User: The target is a RidA family protein from Actinomycetota: MNEIVVPAGIAPPAANYALGVVTTEATRWLHTAGVVATRPDGSVPPSIEEQARTVWNNVGAILEAAAMPIASVVNVTTYVVAGVHLAPVMAARDRFMDGHLAASTLVVVPALARPDWLVEISLVAAR
The starting design is an antibody Fv: VH: QVQLVQSGAEVKKPGASVKVSCKASGYSFTGYFLHWVRQAPGQGLEWMGRIKVVFGEAKYAPRLQDRVTMTRDTSTSTVYMELSSLRSEDTAVYYCARLEYDDEDLSNYWGQGTTVTVSS VL: DVVMTQSPLSLPVTLGQPASISCKSSQSLLYYDLLEFLNWFQQRPGQSPRRLIYEASNRSSGVPDRFSGSGSGTDFTLKISRVEAEDVGVYYCMQDLKTPYTFGQGTRLEIK

The predicted pose of the binder on its target:
Amino acid sequence: MNEIVVPAGIAPPAANYALGVVTTEATRWLHTAGVVATRPDGSVPPSIEEQARTVWNNVGAILEAAAMPIASVVNVTTYVVAGVHLAPVMAARDRFMDGHLAASTLVVVPALARPDWLVEISLVAAR
Amino acid sequence: QVQLVQSGAEVKKPGASVKVSCKASGYSFTGYFLHWVRQAPGQGLEWMGRIKVVFGEAKYAPRLQDRVTMTRDTSTSTVYMELSSLRSEDTAVYYCARLEYDDEDLSNYWGQGTTVTVSS
Amino acid sequence: DVVMTQSPLSLPVTLGQPASISCKSSQSLLYYDLLEFLNWFQQRPGQSPRRLIYEASNRSSGVPDRFSGSGSGTDFTLKISRVEAEDVGVYYCMQDLKTPYTFGQGTRLEIK
Repeated sequence: MNEIVVPAGIAPPAANYALGVVTTEATRWLHTAGVVATRPDGSVPPSIEEQARTVWNNVGAILEAAAMPIASVVNVTTYVVAGVHLAPVMAARDRFMDGHLAASTLVVVPALARPDWLVEISLVAAR
Repeated sequence: QVQLVQSGAEVKKPGASVKVSCKASGYSFTGYFLHWVRQAPGQGLEWMGRIKVVFGEAKYAPRLQDRVTMTRDTSTSTVYMELSSLRSEDTAVYYCARLEYDDEDLSNYWGQGTTVTVSS
Repeated sequence: DVVMTQSPLSLPVTLGQPASISCKSSQSLLYYDLLEFLNWFQQRPGQSPRRLIYEASNRSSGVPDRFSGSGSGTDFTLKISRVEAEDVGVYYCMQDLKTPYTFGQGTRLEIK
């Protein structure tokens, strides 16, 4: 089971995430690769808004294929290139997660492996 | 051309269920969410929920969550909304909508609406 | 739930004159100091709604530039610079920051 940790005496989360998630007695684990905003035809949308939505749609396809519900997501790591507005990236996560809180890390990097990639996400799910 | 085509009007008795379909065409069906919004006669719009089409999980309005179910069938590009335990206040026009846009098309798309009448 | 309050609820306007509709939310719709999760919809008589404005101020495709949205936080405005006959209908604001998404009561625009 996955349980959110709510520690006393430290600042609460500044966004829609959990400071920690404790997983006990999990029998299935999903670890995704770094997921980018590649459409099925190989193209990548130019805007950060559409890239963020496309990445989460691709994450959704992975969750479906693995039979892992949103409620099983325990950790999300987000890489965003420098100079990109963060709010669309965070909004796409929040809309996809529908109030589910996972541990979350967002970091700004100089670049991703290809110059047209603005955001990359990996996650862990456990049930 | 993006189209959302809904099933026809329904007349139901209190306590019954209704299932409205919304068939999508003209775009990548799994690439977008679909929303359901209803409008009682002479009233405003009420958001009922949305489904993440790519893997079938939905978020419902809390007021309706015990009675509404949204599903999809990717083989027919169709989303369904089922509302159970119908009451007279469920009389409304029910719309499906694609509210997400992309870089090439900032439009949104709505079905034509399905009238559901609940009467004894 | 986030409550959305529109005023006026009925708006008679002379053709060619400006119109202005107010929408107030019970909570700030500003997301991380950048995005305003506020939309404006138009519903013409006998038709499905269509979105005019997203993110408080951005026009959807095909929406004439006489429509503009403004505001931030909890106070938002839709303006029509010169009302045309085709603008008759009901206008709704909607927030999409927090589920359940909620609409204002609607403003009925009529030509007097």
How does it sit?

Advisor: Heavy CDR-H3 lies by target E50 and R53, heavy CDR-H2 meets target I70, F96 and D98, and light CDR-L1 follows the target helix around A91. Numbering is sequential along each chain, and residues not marked heavy or light are the target's. All structures and outcomes here are computed, with no experiment behind them.

User: Heavy V54 rests against N57, G60 and A61, and light D96 forms a salt bridge with R95. Is the mutant with heavy V54Y and light D96T predicted to be weaker or stronger?

Advisor: Far weaker, with no reliable placement on the target. Tyrosine may crowd the helix, and threonine gives up a charge pair, so either could be responsible. The start remains the working design.

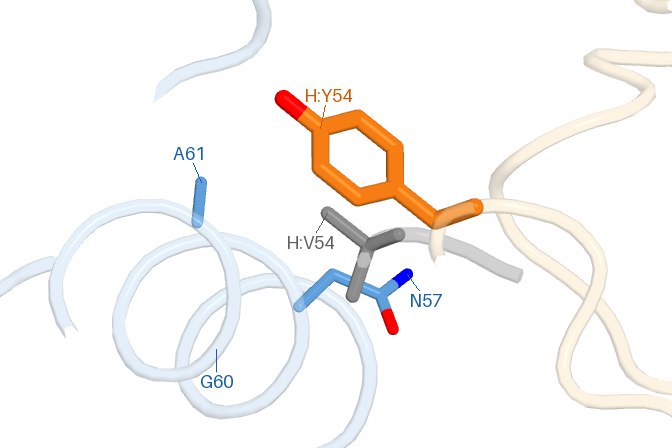
Heavy V54Y near N57, G60 and A61, with the old side chain gray, the new one orange and target residues blue. Dashes in these pictures mark polar contacts in a single prediction; the description keeps to bonds found in a majority of the models.

User: Heavy K52 touches I70, hydrogen-bonds to the F96 backbone and pairs with D98. Is predicted binding up, down or flat after heavy K52G?

Advisor: Sharply down, and the binding mode becomes uncertain. Lysine probably matters because it offers both a nonpolar stalk and a charged tip, while glycine has neither.

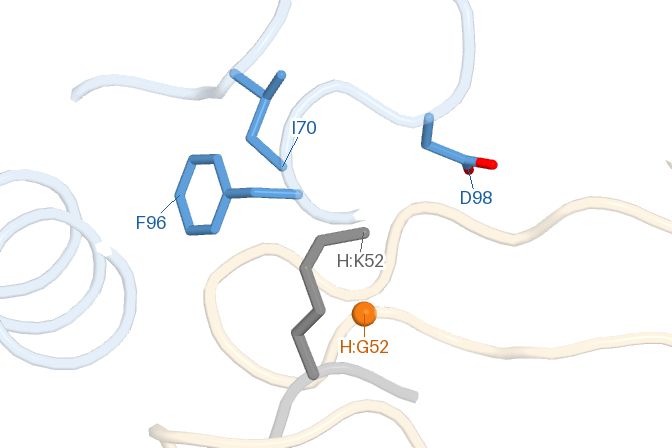
Heavy K52G with target I70, F96 and D98.

User: Light L34 sits against H85 and A87. How would you describe the expected impact of light L34E on binding?

Advisor: Positive, most likely. Glutamate keeps both neighbours and adds a hydrogen bond to H85, suggesting that the histidine favors a polar partner. This mutant becomes the working design.

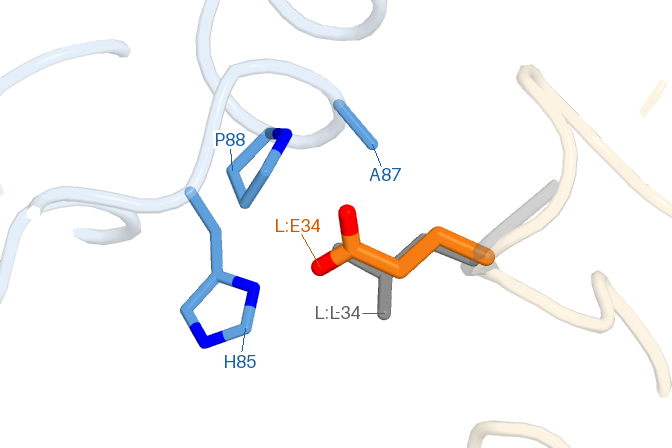
Light L34E with target H85, A87 and P88.

User: Light Y32 covers L86, A87 and M90. Does light Y32G hurt predicted binding?

Advisor: No, it is essentially unchanged. Glycine only grazes A87, so the ring appears dispensable. The working design keeps tyrosine.

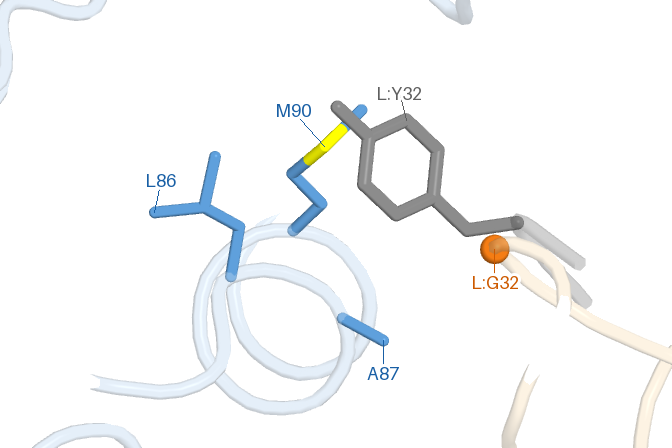
Light Y32G with target L86, A87 and M90.

User: Heavy D102 pairs with R53 but lies near the similarly charged E50. Is the modelled binder weaker or stronger with heavy D102R, plus light Y32V at that same ring?

Advisor: Much weaker. Arginine merely brushes E49, valine retains A87 and M90, and heavy E57 loses its hydrogen bond to I70. Since light position 32 tolerates glycine, the charge reversal beside R53 is the likelier cause, though it is not tested alone.

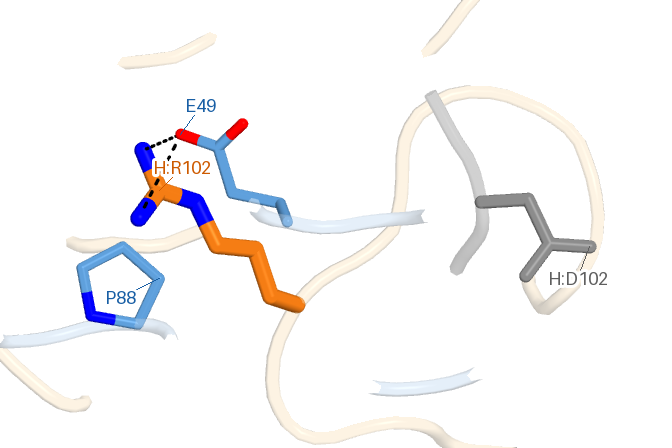
Heavy D102R with target E49 and P88, the old binder laid onto the new pose.

User: The heavy T30 backbone bonds to N57. Light Y31 nestles against A87, M90 and A91, hydrogen-bonding to D94 and the helix backbone. Up, down or flat: computed binding after heavy T30Y and light Y31I?

Advisor: Down. The new tyrosine scarcely reaches N57, and isoleucine only skims D94. Losing the light chain's ring and hydroxyl is a plausible cause, but either edit may contribute.

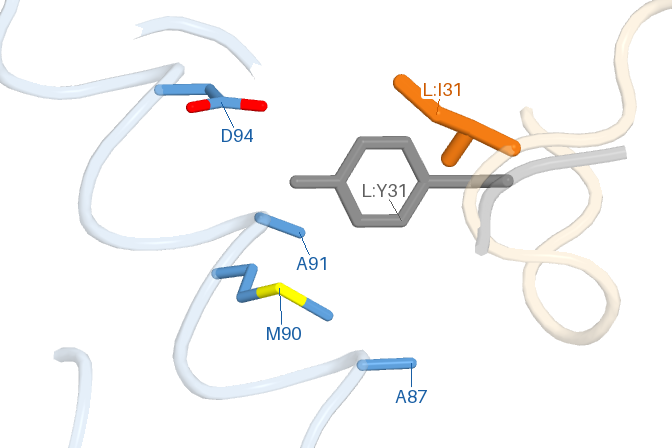
Light Y31I with target A87, M90, A91 and D94.

User: Heavy K52R with light Y31N replaces the partners of D98 and D94, respectively. What is the predicted impact?

Advisor: Strongly negative, most likely. Arginine still meets I70 and F96 but lacks the D98 salt bridge, which heavy K59 takes up. Asparagine hardly reaches D94. Keeping charge or polarity may be insufficient without the shape, although the two effects cannot be separated.

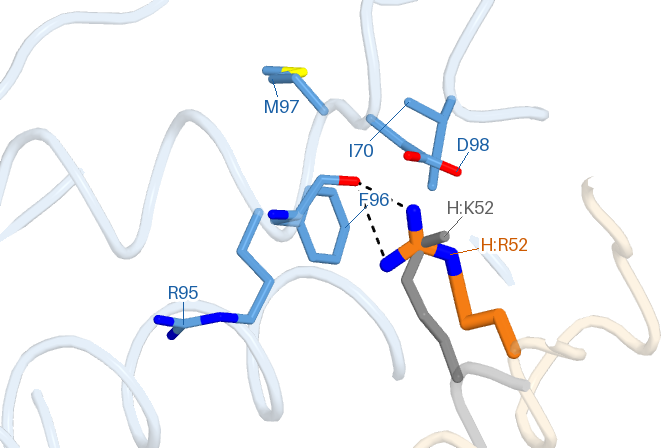
Heavy K52R with target I70, F96 and D98.

User: Heavy E57 lies against I70 and bonds to its backbone, while heavy K52 spans I70, F96 and D98. Do heavy K52L and heavy E57W hurt modelled binding?

Advisor: Yes, badly, and no dependable pose emerges. Leucine cannot pair with D98, and tryptophan may be too bulky beside I70.

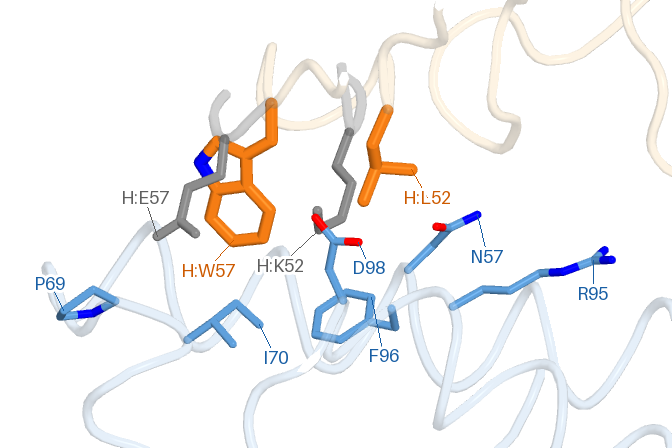
Heavy K52L and heavy E57W with target P69, I70, F96 and D98.

User: Heavy D103 hydrogen-bonds to the side chain and backbone of S47, and light Y101 just brushes R95. Is the mutant with heavy D103Y and light Y101P expected to be weaker or stronger?

Advisor: Far weaker, with a placement too uncertain to read contacts from. Tyrosine may not fit where the small carboxylate meets S47, and proline could distort light CDR-L3.

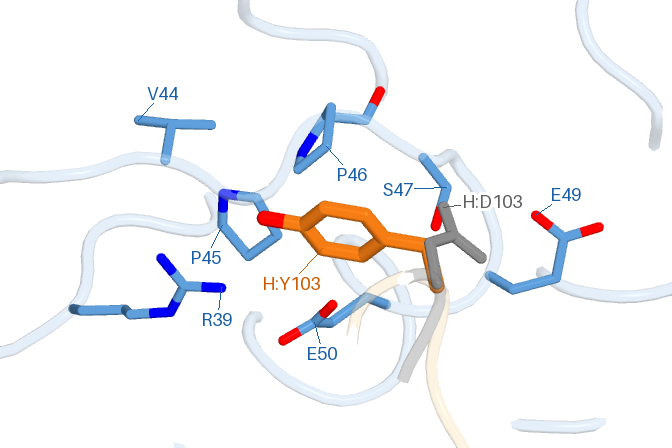
Heavy D103Y near target P46, S47 and E50, the mutant laid onto the earlier design's pose.

User: Heavy G31 has faint contact with N57, and light E34 bonds to H85. Is predicted binding up, down or flat after heavy G31T and light E34L?

Advisor: Down. Threonine stays marginal at N57, while leucine touches H85 and A87 without the hydrogen bond. That agrees with the earlier gain from glutamate alone, though threonine may also carry a cost.

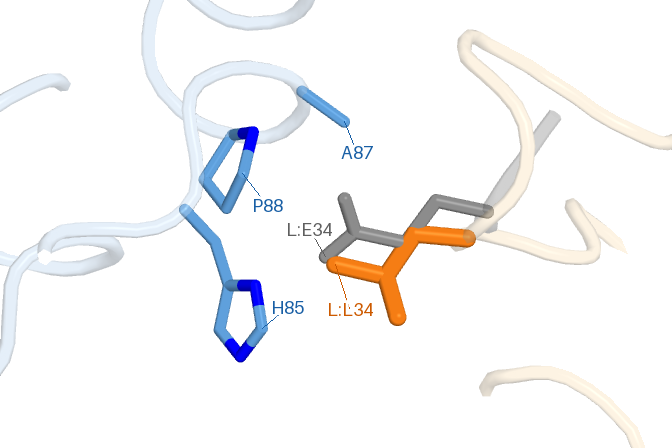
Light E34L with target H85, A87 and P88.

User: Light F37 leans on A91 and R95, and heavy T30 has its backbone bond to N57. What impact is expected from heavy T30I with light F37N?

Advisor: Very negative, most likely, and the complex has no trustworthy arrangement. Asparagine may leave a gap where the ring covers the helix, but the heavy edit could share the blame.

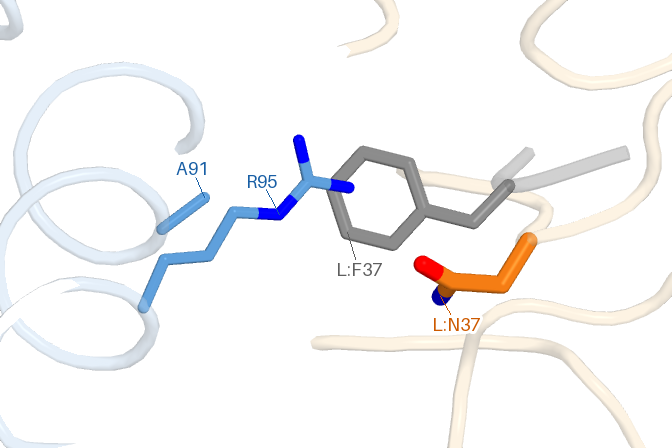
Light F37N with target A91 and R95.

User: Heavy F33 only grazes R95. Does heavy F33W hurt computed binding?

Advisor: No, it is about the same. The larger ring reaches R95 and F96, and the heavy G31 backbone gains a bond to R53. These contacts bring no clear benefit, and the edit is not kept.

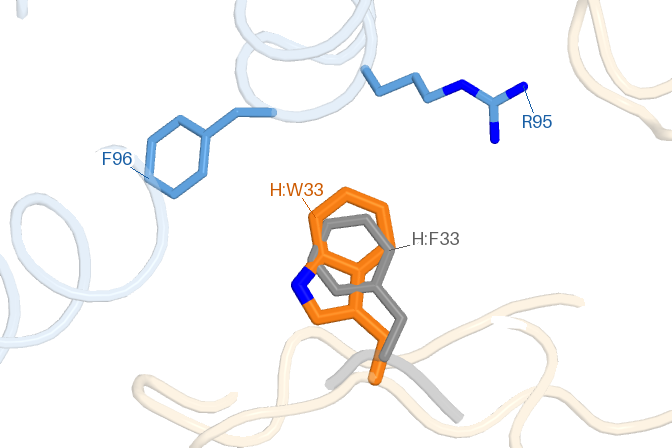
Heavy F33W with target R95 and F96.

User: Heavy F55 lies among G60, L63, E64, P69 and I70. Weaker or stronger in the prediction: the binder with heavy F55Y?

Advisor: Neither. Tyrosine bonds to the M68 and I70 backbones, but heavy E57 loses its hold on I70 and heavy R72 its salt bridge to E64. Gains and losses seem to cancel, and phenylalanine stays.

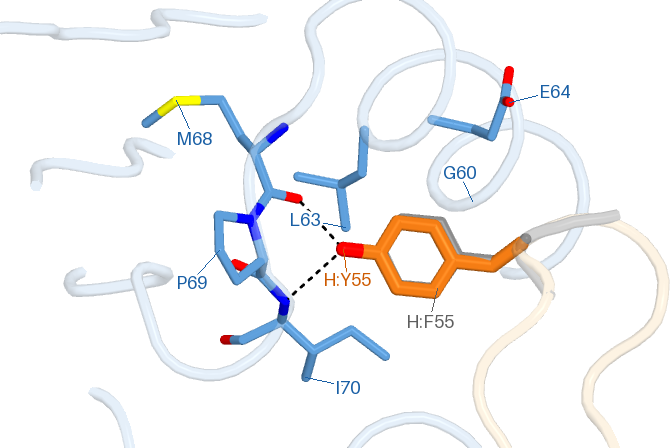
Heavy F55Y with target L63, E64, M68, P69 and I70.

User: Light Y31T and light Y101D replace the tyrosine bonded to D94 and the one brushing R95. Is modelled binding up, down or flat?

Advisor: Steeply down. Neither new residue keeps a consistent contact, and heavy K52 loses its pairing with D98. Every mutant replacing light Y31 fares worse, which suggests that it matters, although each carries another edit.

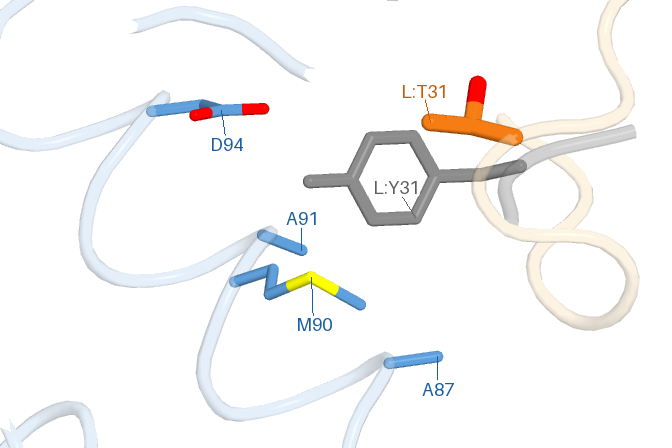
Light Y31T with target A87, M90, A91 and D94.

User: Heavy N108, in CDR-H3, has no lasting contact with the target. How would you describe the predicted impact of heavy N108D?

Advisor: Positive, most likely, and it joins the working design. Aspartate makes no stable contact either, so the contacts do not explain the gain. An effect on loop shape or overall charge is possible.

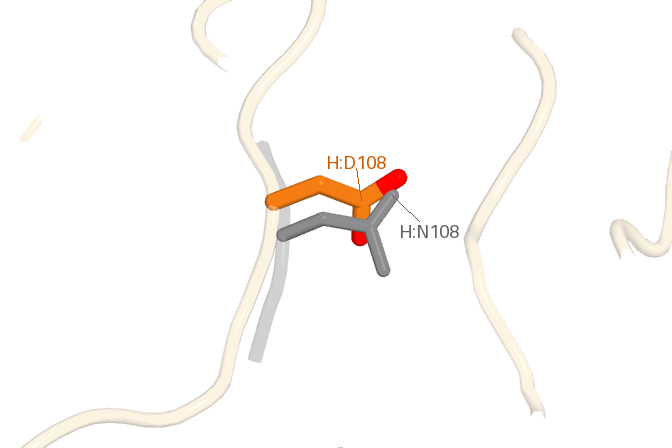
Heavy N108D, with no target residue close enough to draw.

User: Heavy F55 now touches G60, E64, I70 and F96, and light Y32 covers L86, A87 and M90. Do heavy F55L and light Y32M hurt predicted binding?

Advisor: No, they help, and both enter the working design. Leucine trades G60 for L63, while methionine keeps the tyrosine's neighbours. These more flexible nonpolar side chains may settle better against the helices, but neither edit can take the credit alone.

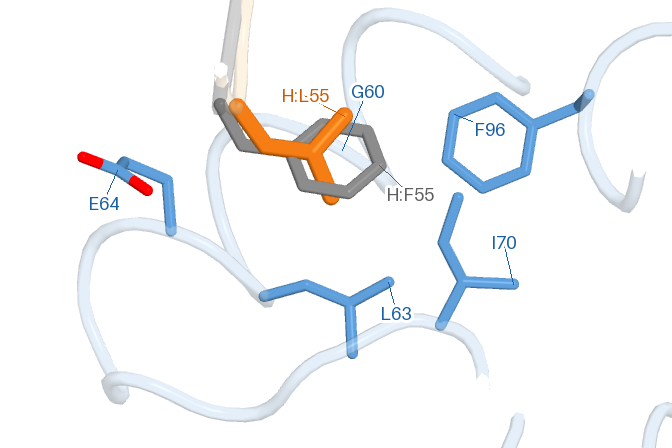
Heavy F55L with target G60, L63, E64, I70 and F96.

User: Heavy G31 still only skims N57. Is the binder with heavy G31A expected to be weaker or stronger?

Advisor: Neither. Alanine's contact with N57 is just as faint, so the methyl group apparently adds little. Glycine stays.

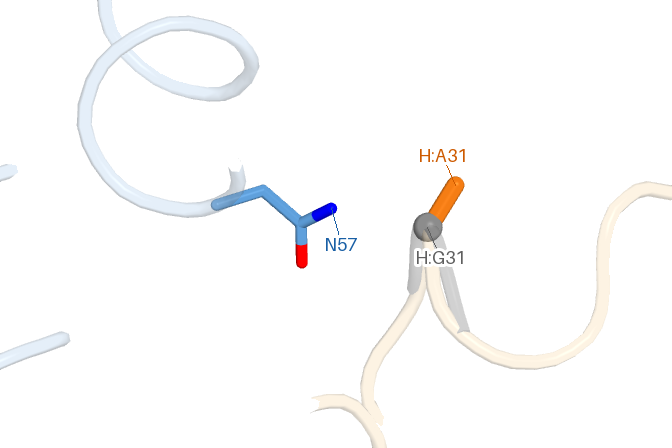
Heavy G31A with target N57.

User: Which design is best overall?

Advisor: The working design with light L34E, light Y32M, heavy F55L and heavy N108D is predicted to bind far better than the start, with a confidently modelled interface. Its sequence is: VH: QVQLVQSGAEVKKPGASVKVSCKASGYSFTGYFLHWVRQAPGQGLEWMGRIKVVLGEAKYAPRLQDRVTMTRDTSTSTVYMELSSLRSEDTAVYYCARLEYDDEDLSDYWGQGTTVTVSS VL: DVVMTQSPLSLPVTLGQPASISCKSSQSLLYMDELEFLNWFQQRPGQSPRRLIYEASNRSSGVPDRFSGSGSGTDFTLKISRVEAEDVGVYYCMQDLKTPYTFGQGTRLEIK

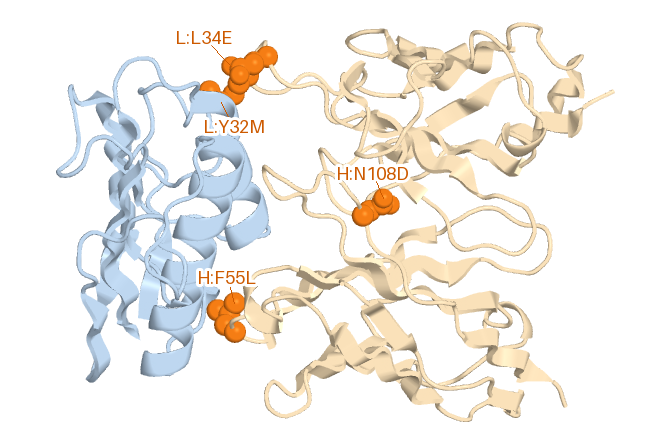
The final complex, with the target pale blue, the binder pale orange and side chains that differ from the start as orange spheres.

User: What does this target want from a binder?

Advisor: The predictions favor lysine at heavy 52, lying across I70 and F96 and pairing with D98, and a hydrogen-bonding glutamate at light 34 beside H85. Single edits support both, as well as aspartate at heavy 108, whose role is unexplained.

With less certainty, because the edits come in pairs, they favor tyrosine at light 31 and phenylalanine at light 37 against the A91 helix, a compact valine at heavy 54, and aspartates at heavy 102, heavy 103 and light 96, facing R53, S47 and R95 respectively. Heavy 55 and light 32 are more tolerant, and do best with leucine and methionine together.

The predictions argue against removing the heavy K52 side chain and, more tentatively, against shrinking the rings at light 31 and 37, putting positive charge beside R53, or adding bulky rings at heavy 54, 57 or 103. Extra contacts alone need not improve predicted binding, especially when they displace existing ones.